The target is a Phage-Barnase-EndoU-ColicinE5/D-RelE like nuclease 3 domain-containing protein, or possibly one domain of it, and the binder is a nanobody.

Target sequence: MKYNVKISQKIKEIVGLETSATDILIHEENLEKHMLKSRHQNMIKYIPDITDILNAPDYIGQNKNVKTESFEVIKVLADNVLVAVKLDKKNNYFFVASVYDVTNSKLNHMKRNGRIKPFDKTMDK

Starting nanobody: QLQLVESGGGLVQAGGSMRLSCAASRNIRYSEMGWHRQAPGKQRELVAKITLDVTNYADSVKGRFTISRDNTKNTVYLQMNSLKVEDTAVYYCAAYSHFRNKTYWGQGTQVTVSS

Backbone model:
Amino acid sequence: MKYNVKISQKIKEIVGLETSATDILIHEENLEKHMLKSRHQNMIKYIPDITDILNAPDYIGQNKNVKTESFEVIKVLADNVLVAVKLDKKNNYFFVASVYDVTNSKLNHMKRNGRIKPFDKTMDK
Amino acid sequence: QLQLVESGGGLVQAGGSMRLSCAASRNIRYSEMGWHRQAPGKQRELVAKITLDVTNYADSVKGRFTISRDNTKNTVYLQMNSLKVEDTAVYYCAAYSHFRNKTYWGQGTQVTVSS
């Protein structure tokens, strides 16, 4: 199944996205195939939750090694669920590139090194 | 909003077969889906679960019941063979949300097995 989720203006401002693109494409079969190839098959059960995770993450950040505009969100559930989002610059839309788990140790490291920060609804302080 | 609608219940003689259907209002390909049942005076119990191609069954139904799904119809099935009087219950379709830590239930369908 293919569907779109609107990227919130808050996400664009927090991560400094420059593109006018407003949609995140979820192509579930392509995502599943990528997750299997990347040995993330244990996280396929979270594919139905992607929209909710994108709308209400616990953390947001960027992976500096990604060459295109991108961001990532993390939701702390039974697993620490990372959803990686990248810009398809040719077609001017974001897409969910991968879903994988992050160990508690890795999560703490990402927080300490500034790769991610809390996604706080009350960021008016 | 996920909606689940069960069908296919009714009266059947012991040793008979019956197939339950659960129609979902959206794509369920990657969803963890299940069937539960509640007999009179008993607690609701898990019967079968399915995620992708991985299935799990209660010991009391192994070898007799088969859970399956048709993703083109967004439908989950429970094939019940070699039915026994003790299989008499209301059968509920379930979808499990890991994000919301919540179970979505259908309305239930009555299965009555007569001797």
């Amino acid at each position: 199944m293919k569907y779109n989720v609107k990227i919130s203006q808050k996400i664009k401002e927090i991560v400094g996205l420059e593109t006018s693109a407003t949609d995140i494409l979820i192509h579930e079969e392509n995502l599943e195939k990528h997750m299997l190839k990347s040995r993330h098959q244990n996280m396929i059960k979270y594919i139905p939750d992607i929209t909710d995770i994108l709308n209400a993450p616990d953390y947001i950040g960027q992976n500096k090694n990604v060459k295109t505009e991108s961001f990532e969100v993390i939701k702390v559930l039974a697993d620490n669920v990372l959803v990686a989002v990248k810009l398809d610059k040719k077609n001017n839309y974001f897409f969910v590139a991968s879903v994988y788990d992050v160990t508690n140790s890795k999560l703490n490291h990402m927080k300490r090194n500034g790769r991610i920060k809390p996604f706080d609804k009350t960021m008016d302080k | 909003q996920l909606q689940l609608v069960e069908s296919g219940g009714g009266l059947v003689q012991a040793g008979g077969s019956m197939r339950l259907s659960c129609a979902a209002s959206r794509n369920i390909r990657y969803s963890e889906m299940g069937w539960h049942r509640q007999a009179p005076g008993k607690q609701r119990e898990l019967v079968a679960k399915i995620t992708l191609d991985v299935t799990n069954y209660a010991d009391s139904v192994k070898g007799r019941f088969t859970i399956s799904r048709d993703n083109t119809k967004n439908t989950v099935y429970l094939q019940m063979n070699s039915l026994k009087v003790e299989d008499t219950a209301v059968y509920y379709c379930a979808a499990y949300s890991h994000f919301r830590n919540k179970t979505y239930w259908g309305q239930g369908t009555q299965v009555t097995v007569s001797s």

The site is mostly helical. It includes the target's acidic E28, E29, E32, D49 and D52, its largely nonpolar I44, Y46, I47, P48 and I53, and its basic K45. A strand adds K75, and loops add M1, A56 and L77.

All structures and binding outcomes here are computed, and none is measured at the bench. Numbering runs sequentially along each chain and follows no antibody scheme. Each trial modifies the working design, the best variant up to that point, and is ranked against it.

Trial 1 is N27I, in the binder's CDR1 loop. The variant is predicted to bind less avidly than the working design. A polar amide gives way to a branched hydrocarbon, but neither design can be placed reliably on the target, so contacts do not explain the drop.

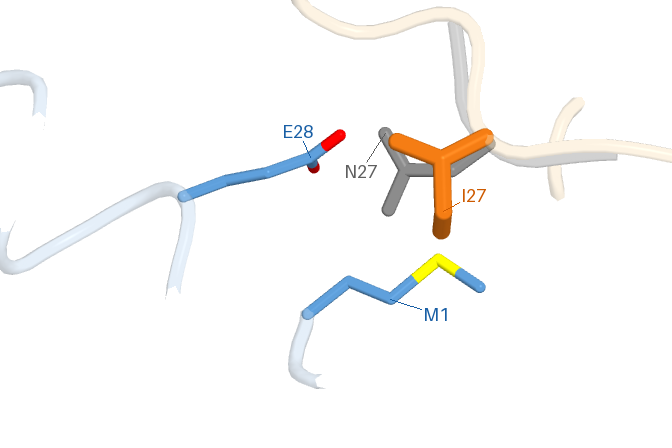
N27I near target M1 and E28, with the old side chain gray, the new one orange and target residues blue. Here and below, any dashes link polar atoms that lie close in one sampled model; the text counts only contacts that most of the models share.

Trial 2 builds S31Y from the same starting sequence, and the variant is modelled as the weaker binder. A small CDR1 serine becomes a bulky aromatic residue. With the binding mode uncertain before and after, the cause stays open.

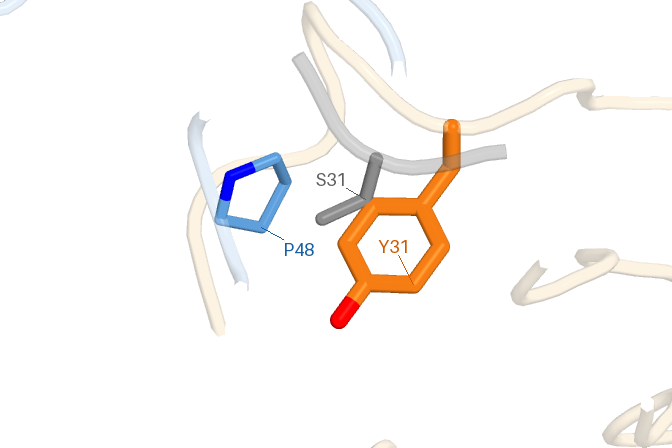
S31Y beside target P48.

In trial 3, the L52I variant is about equal to the working design in predicted binding. This CDR2 substitution keeps the side chain's size and moves its branch point. The variant does settle into a defined pose, with I52 against target I44, but that nonpolar contact brings no evident advantage and leucine stays.

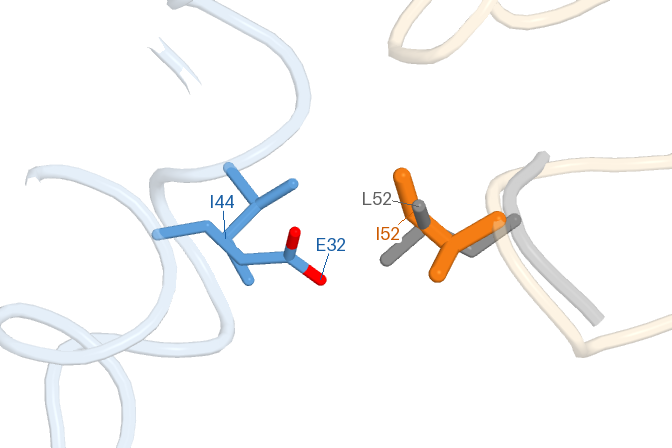
L52I with target E32 and I44.

Trial 4 pairs L52I with F99P, and the predicted grip on the target loosens. Neither design offers dependable contacts. Since L52I alone is neutral, the likelier cause is F99P, which removes an aromatic ring from CDR3 and constrains its backbone.

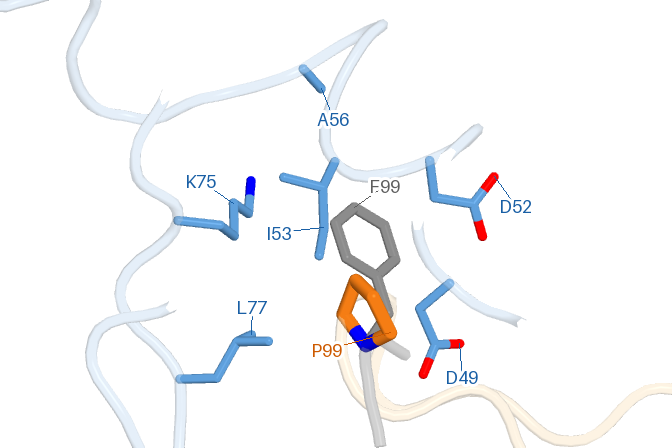
F99P among target D49, D52, I53, A56, K75 and L77.

In trial 5, the computed effect of L52K on binding is an improvement. Where the leucine design has no settled orientation, the variant docks with K52 in a salt bridge to target E32. A long, positive side chain plausibly suits this acidic part of the site in a way that leucine and isoleucine cannot. L52K enters the working design.

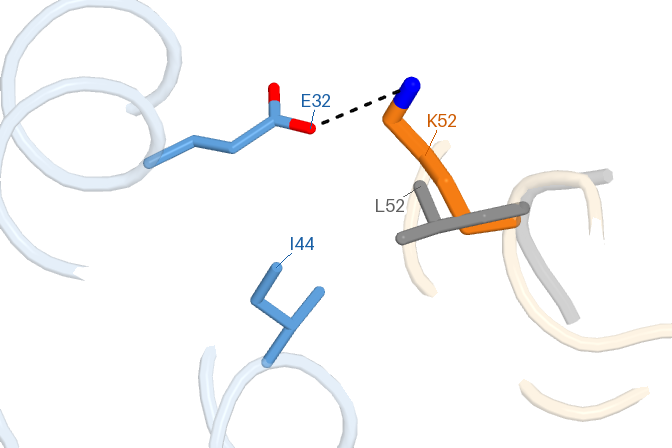
L52K with target E32 and I44.

Trial 6 is R100P, in CDR3, and the variant is expected to bind about as well as the working design. Arginine's salt bridge to target D52 disappears, and proline only grazes target L77. The binder also loses the bridge from K52 to target E32 and the packing of F99 against target D49. In exchange, binder R29 pairs with E32, while binder S97 and the H98 backbone hydrogen-bond to D49. These gains and losses may roughly cancel. R100 is retained.

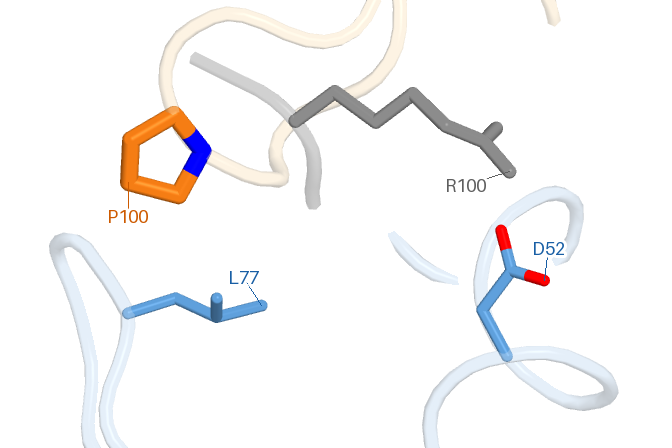
R100P near target D52 and L77.

Trial 7 makes F99M from the working design, giving much the weaker binder in the prediction. F99 lies against target D49, D52, I53, K75 and L77, where its ring can meet both hydrophobic side chains and the carbon portions of charged ones. With methionine, no reliable pose remains. Hydrophobicity alone seems insufficient, and the ring's broad, rigid shape may matter.

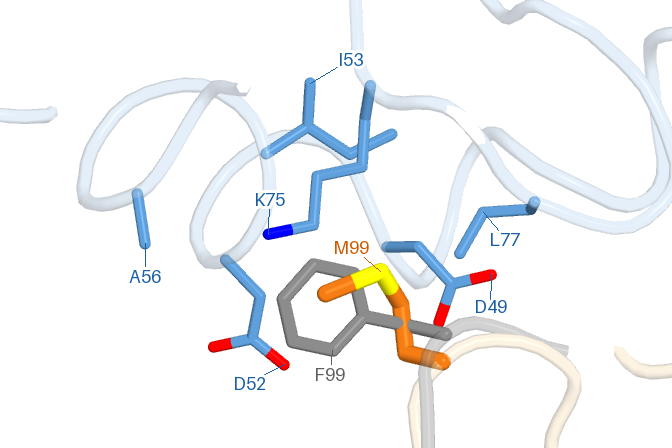
F99M among target D49, D52, I53, A56, K75 and L77.

In trial 8, the variant carrying Y30W and R100N is predicted to be a far weaker binder than the working design. Y30, in CDR1, rests against target E28, E32, I44, I47 and P48 and hydrogen-bonds to E32. Tryptophan is larger and lacks the hydroxyl, while asparagine cannot reproduce R100's salt bridge to target D52. The variant's placement is uncertain, and either substitution or both could be responsible.

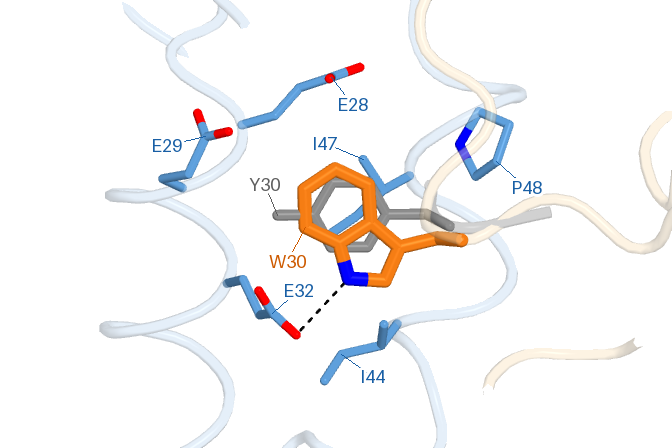
Y30W among target E28, E29, E32, I44, I47 and P48.

With F99V in trial 9, the modelled grip loosens. The well-defined complex seen with phenylalanine is lost. Valine is nonpolar but short and branched, and probably cannot span the target surface around I53, K75 and L77.

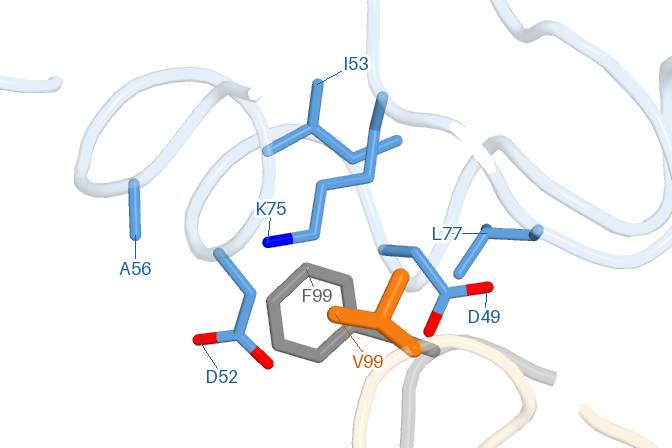
F99V with target D49, D52, I53, A56, K75 and L77.

Trial 10 combines S97G and H98R in CDR3, and the effect on predicted binding is a large reduction. In the working design, S97 just brushes target D49, and H98 lies against target K45 and Y46. The variant has no trustworthy pose. Glycine may make the loop too flexible, and arginine may sit poorly beside the positive K45, but the two effects cannot be separated.

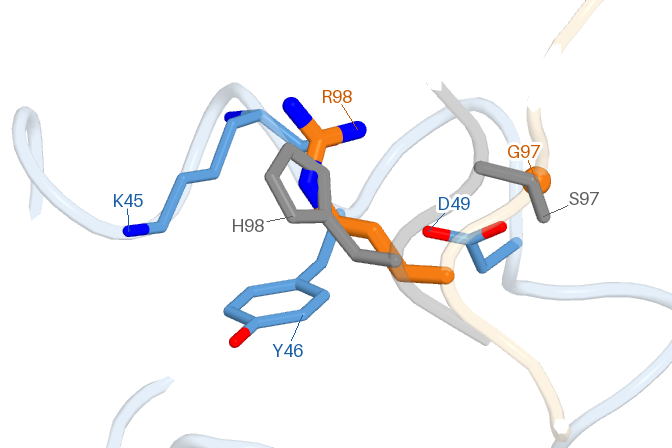
S97G and H98R near target K45, Y46 and D49.

Trial 11 is R100Y, and the variant is predicted to bind more avidly than the working design. The salt bridge to target D52 is replaced by a hydrogen bond and packing against the same residue. Tyrosine may do better because it keeps a polar link while adding a flat contact surface. R100Y is carried forward alongside L52K.

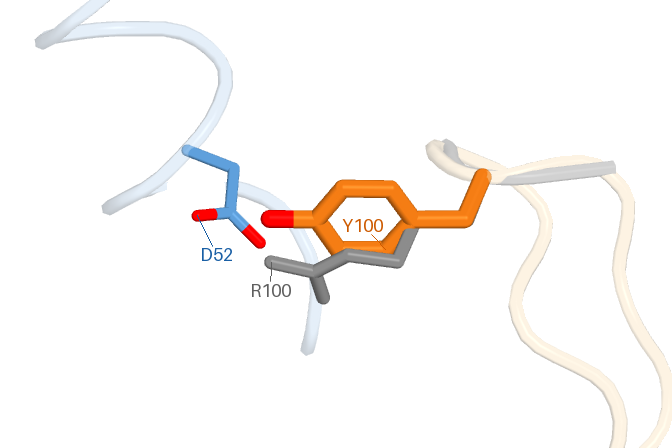
R100Y beside target D52.

Trial 12 builds S31Y on this updated working design, and the variant is computed to be the weaker binder by a wide margin. Serine scarcely reaches target P48, whereas tyrosine packs against it. Hydrogen bonds also appear from binder N27 to target E28 and from binder Y30 to the E28 backbone. These added contacts do not explain the loss, though its direction agrees with trial 2.

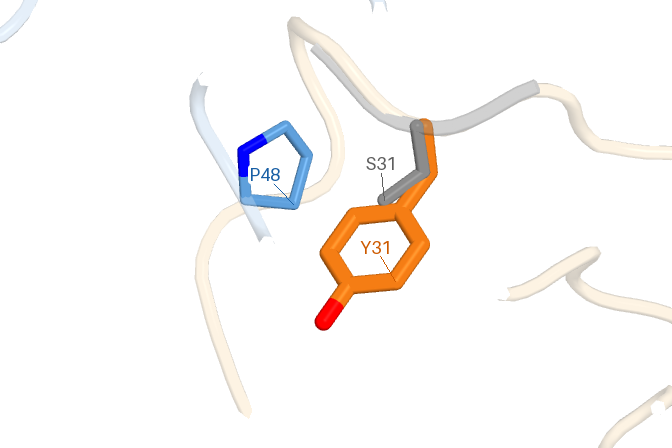
S31Y with target P48.

In trial 13, the F99S variant is expected to be a much weaker binder than the working design. The ring's contacts with target D49, D52, I53, K75 and L77 give way to an unresolved interface. Small, polar serine presumably offers too little surface to replace them.

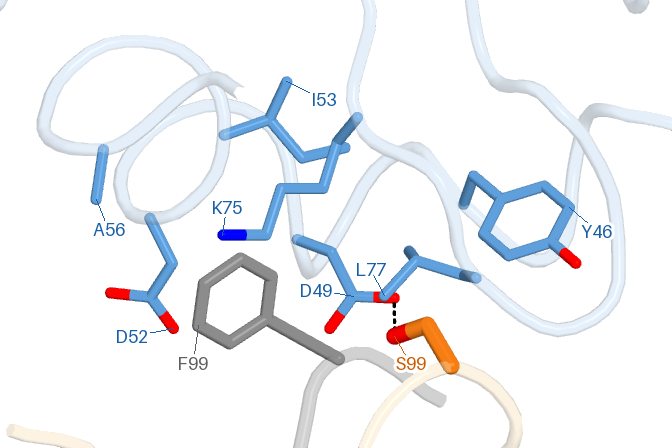
F99S among target Y46, D49, D52, I53, A56, K75 and L77.

Trial 14 introduces F99K with Y100H, and the predicted grip loosens sharply. The substitutions replace both the F99 ring and the tyrosine that engages target D52, and the variant cannot be docked convincingly. Lysine might seem a match for target D49 and D52, but this patch also holds nonpolar I53 and L77 and positive K75. The result fits the other substitutions at position 99, although Y100H may contribute.

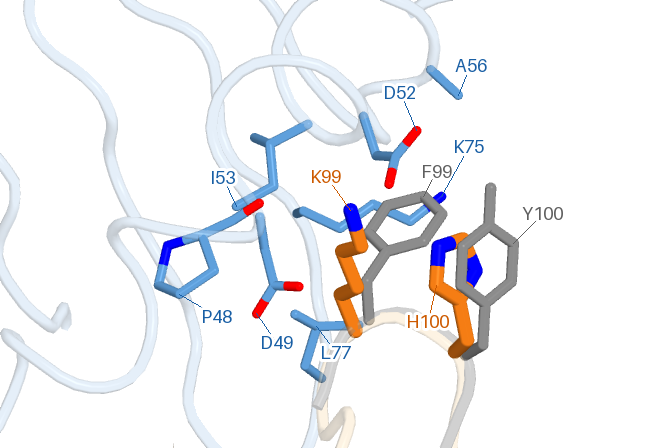
F99K and Y100H laid onto the earlier design's pose, with target P48, D49, D52, I53, A56, K75 and L77.

In trial 15, the computed effect of F99H on binding is a large reduction. The pose that seats phenylalanine against target I53 and L77 again becomes uncertain. Histidine keeps a flat ring but is smaller and more polar, suggesting that this position needs hydrophobic bulk as well as aromatic shape.

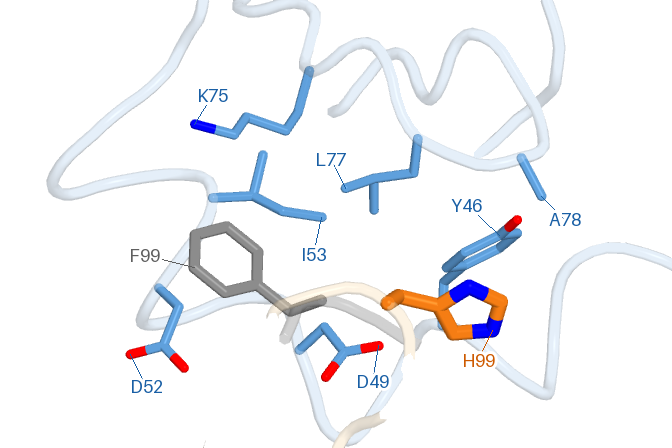
F99H among target Y46, D49, D52, I53, K75, L77 and A78.

Trial 16 is S97H, and the variant is expected to bind less avidly than the working design. Serine's glancing contact with target D49 becomes a hydrogen bond from histidine, and the binder's F99 backbone also bonds to D49. However, F99 no longer packs against target L77. The larger neighbour may shift the ring, at a cost the new hydrogen bonds do not repay.

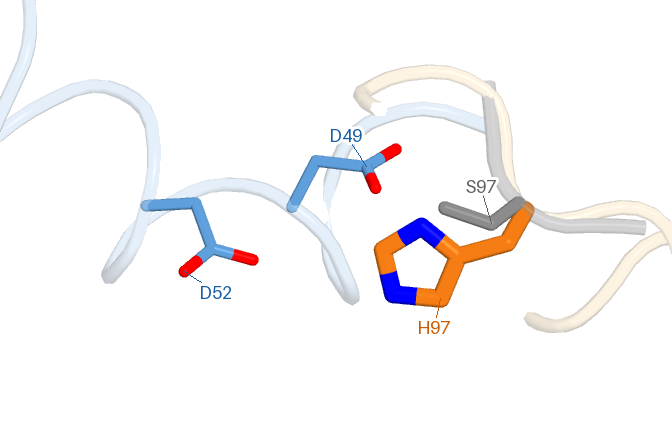
S97H near target D49 and D52.

Trial 17 builds T51F and K52L into CDR2 of the working design, and the variant is predicted to be the stronger binder. T51 makes only slight contact with target K45, whereas F51 lies against both I44 and K45. L52 gives up the salt bridge to target E32 and merely skims I44. The new aromatic packing plausibly outweighs the lost charge pair, but neither substitution is tested alone in this background. Both are kept.

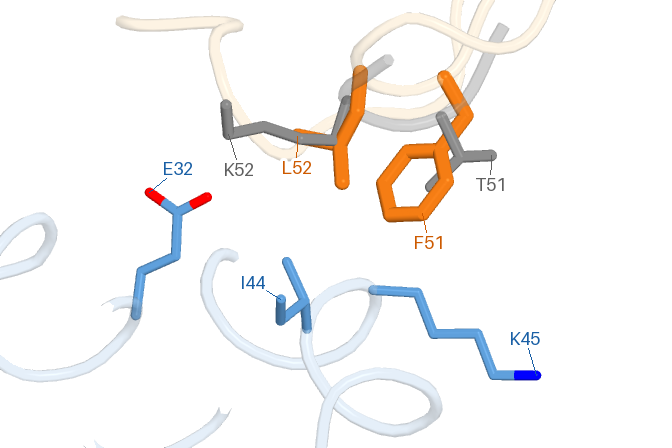
T51F and K52L with target E32, I44 and K45.

This variant is the best of the series. It differs from the start by T51F and R100Y, since position 52 has returned to leucine. Its predicted binding is far better than that of the start, and its interface is modelled with moderate confidence.

Final nanobody: QLQLVESGGGLVQAGGSMRLSCAASRNIRYSEMGWHRQAPGKQRELVAKIFLDVTNYADSVKGRFTISRDNTKNTVYLQMNSLKVEDTAVYYCAAYSHFYNKTYWGQGTQVTVSS

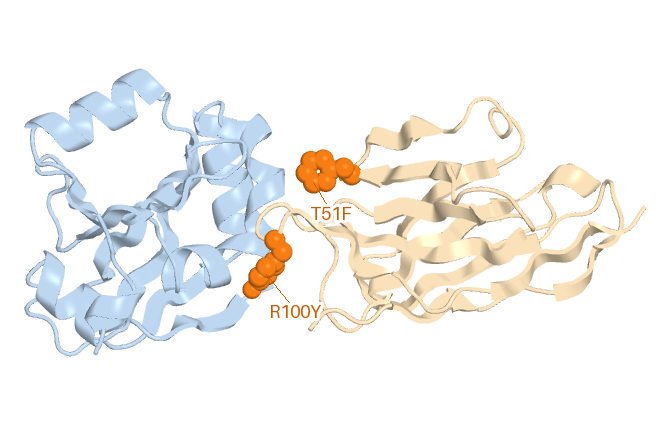
The whole final complex, with the target pale blue, the binder pale orange and side chains that differ from the start as orange spheres.

Against this target, the predictions favor an interface carried by aromatic side chains, despite the site's many acidic residues. The clearest preference is for phenylalanine at binder position 99, against target D49, D52, I53, K75 and L77. Beside it, tyrosine is preferred at 100, where it both packs and hydrogen-bonds with target D52. In CDR2, lysine at 52 helps when 51 is threonine, but F51 with L52, facing target I44 and K45, ranks higher still. Binder Y30 reaches from target E28 and E32 to I44, I47 and P48, and binder H98 covers target K45 and Y46. Both look worth keeping, though each is changed only as part of a pair. Binder N27, against target M1, is preferred to isoleucine in the starting background.

The predictions disfavor smaller, more flexible or more polar replacements for F99, and they disfavor enlarging S31 to tyrosine or S97 to histidine, even when that adds hydrogen bonds. They favor keeping those serines small and the neighbouring rings seated on the target.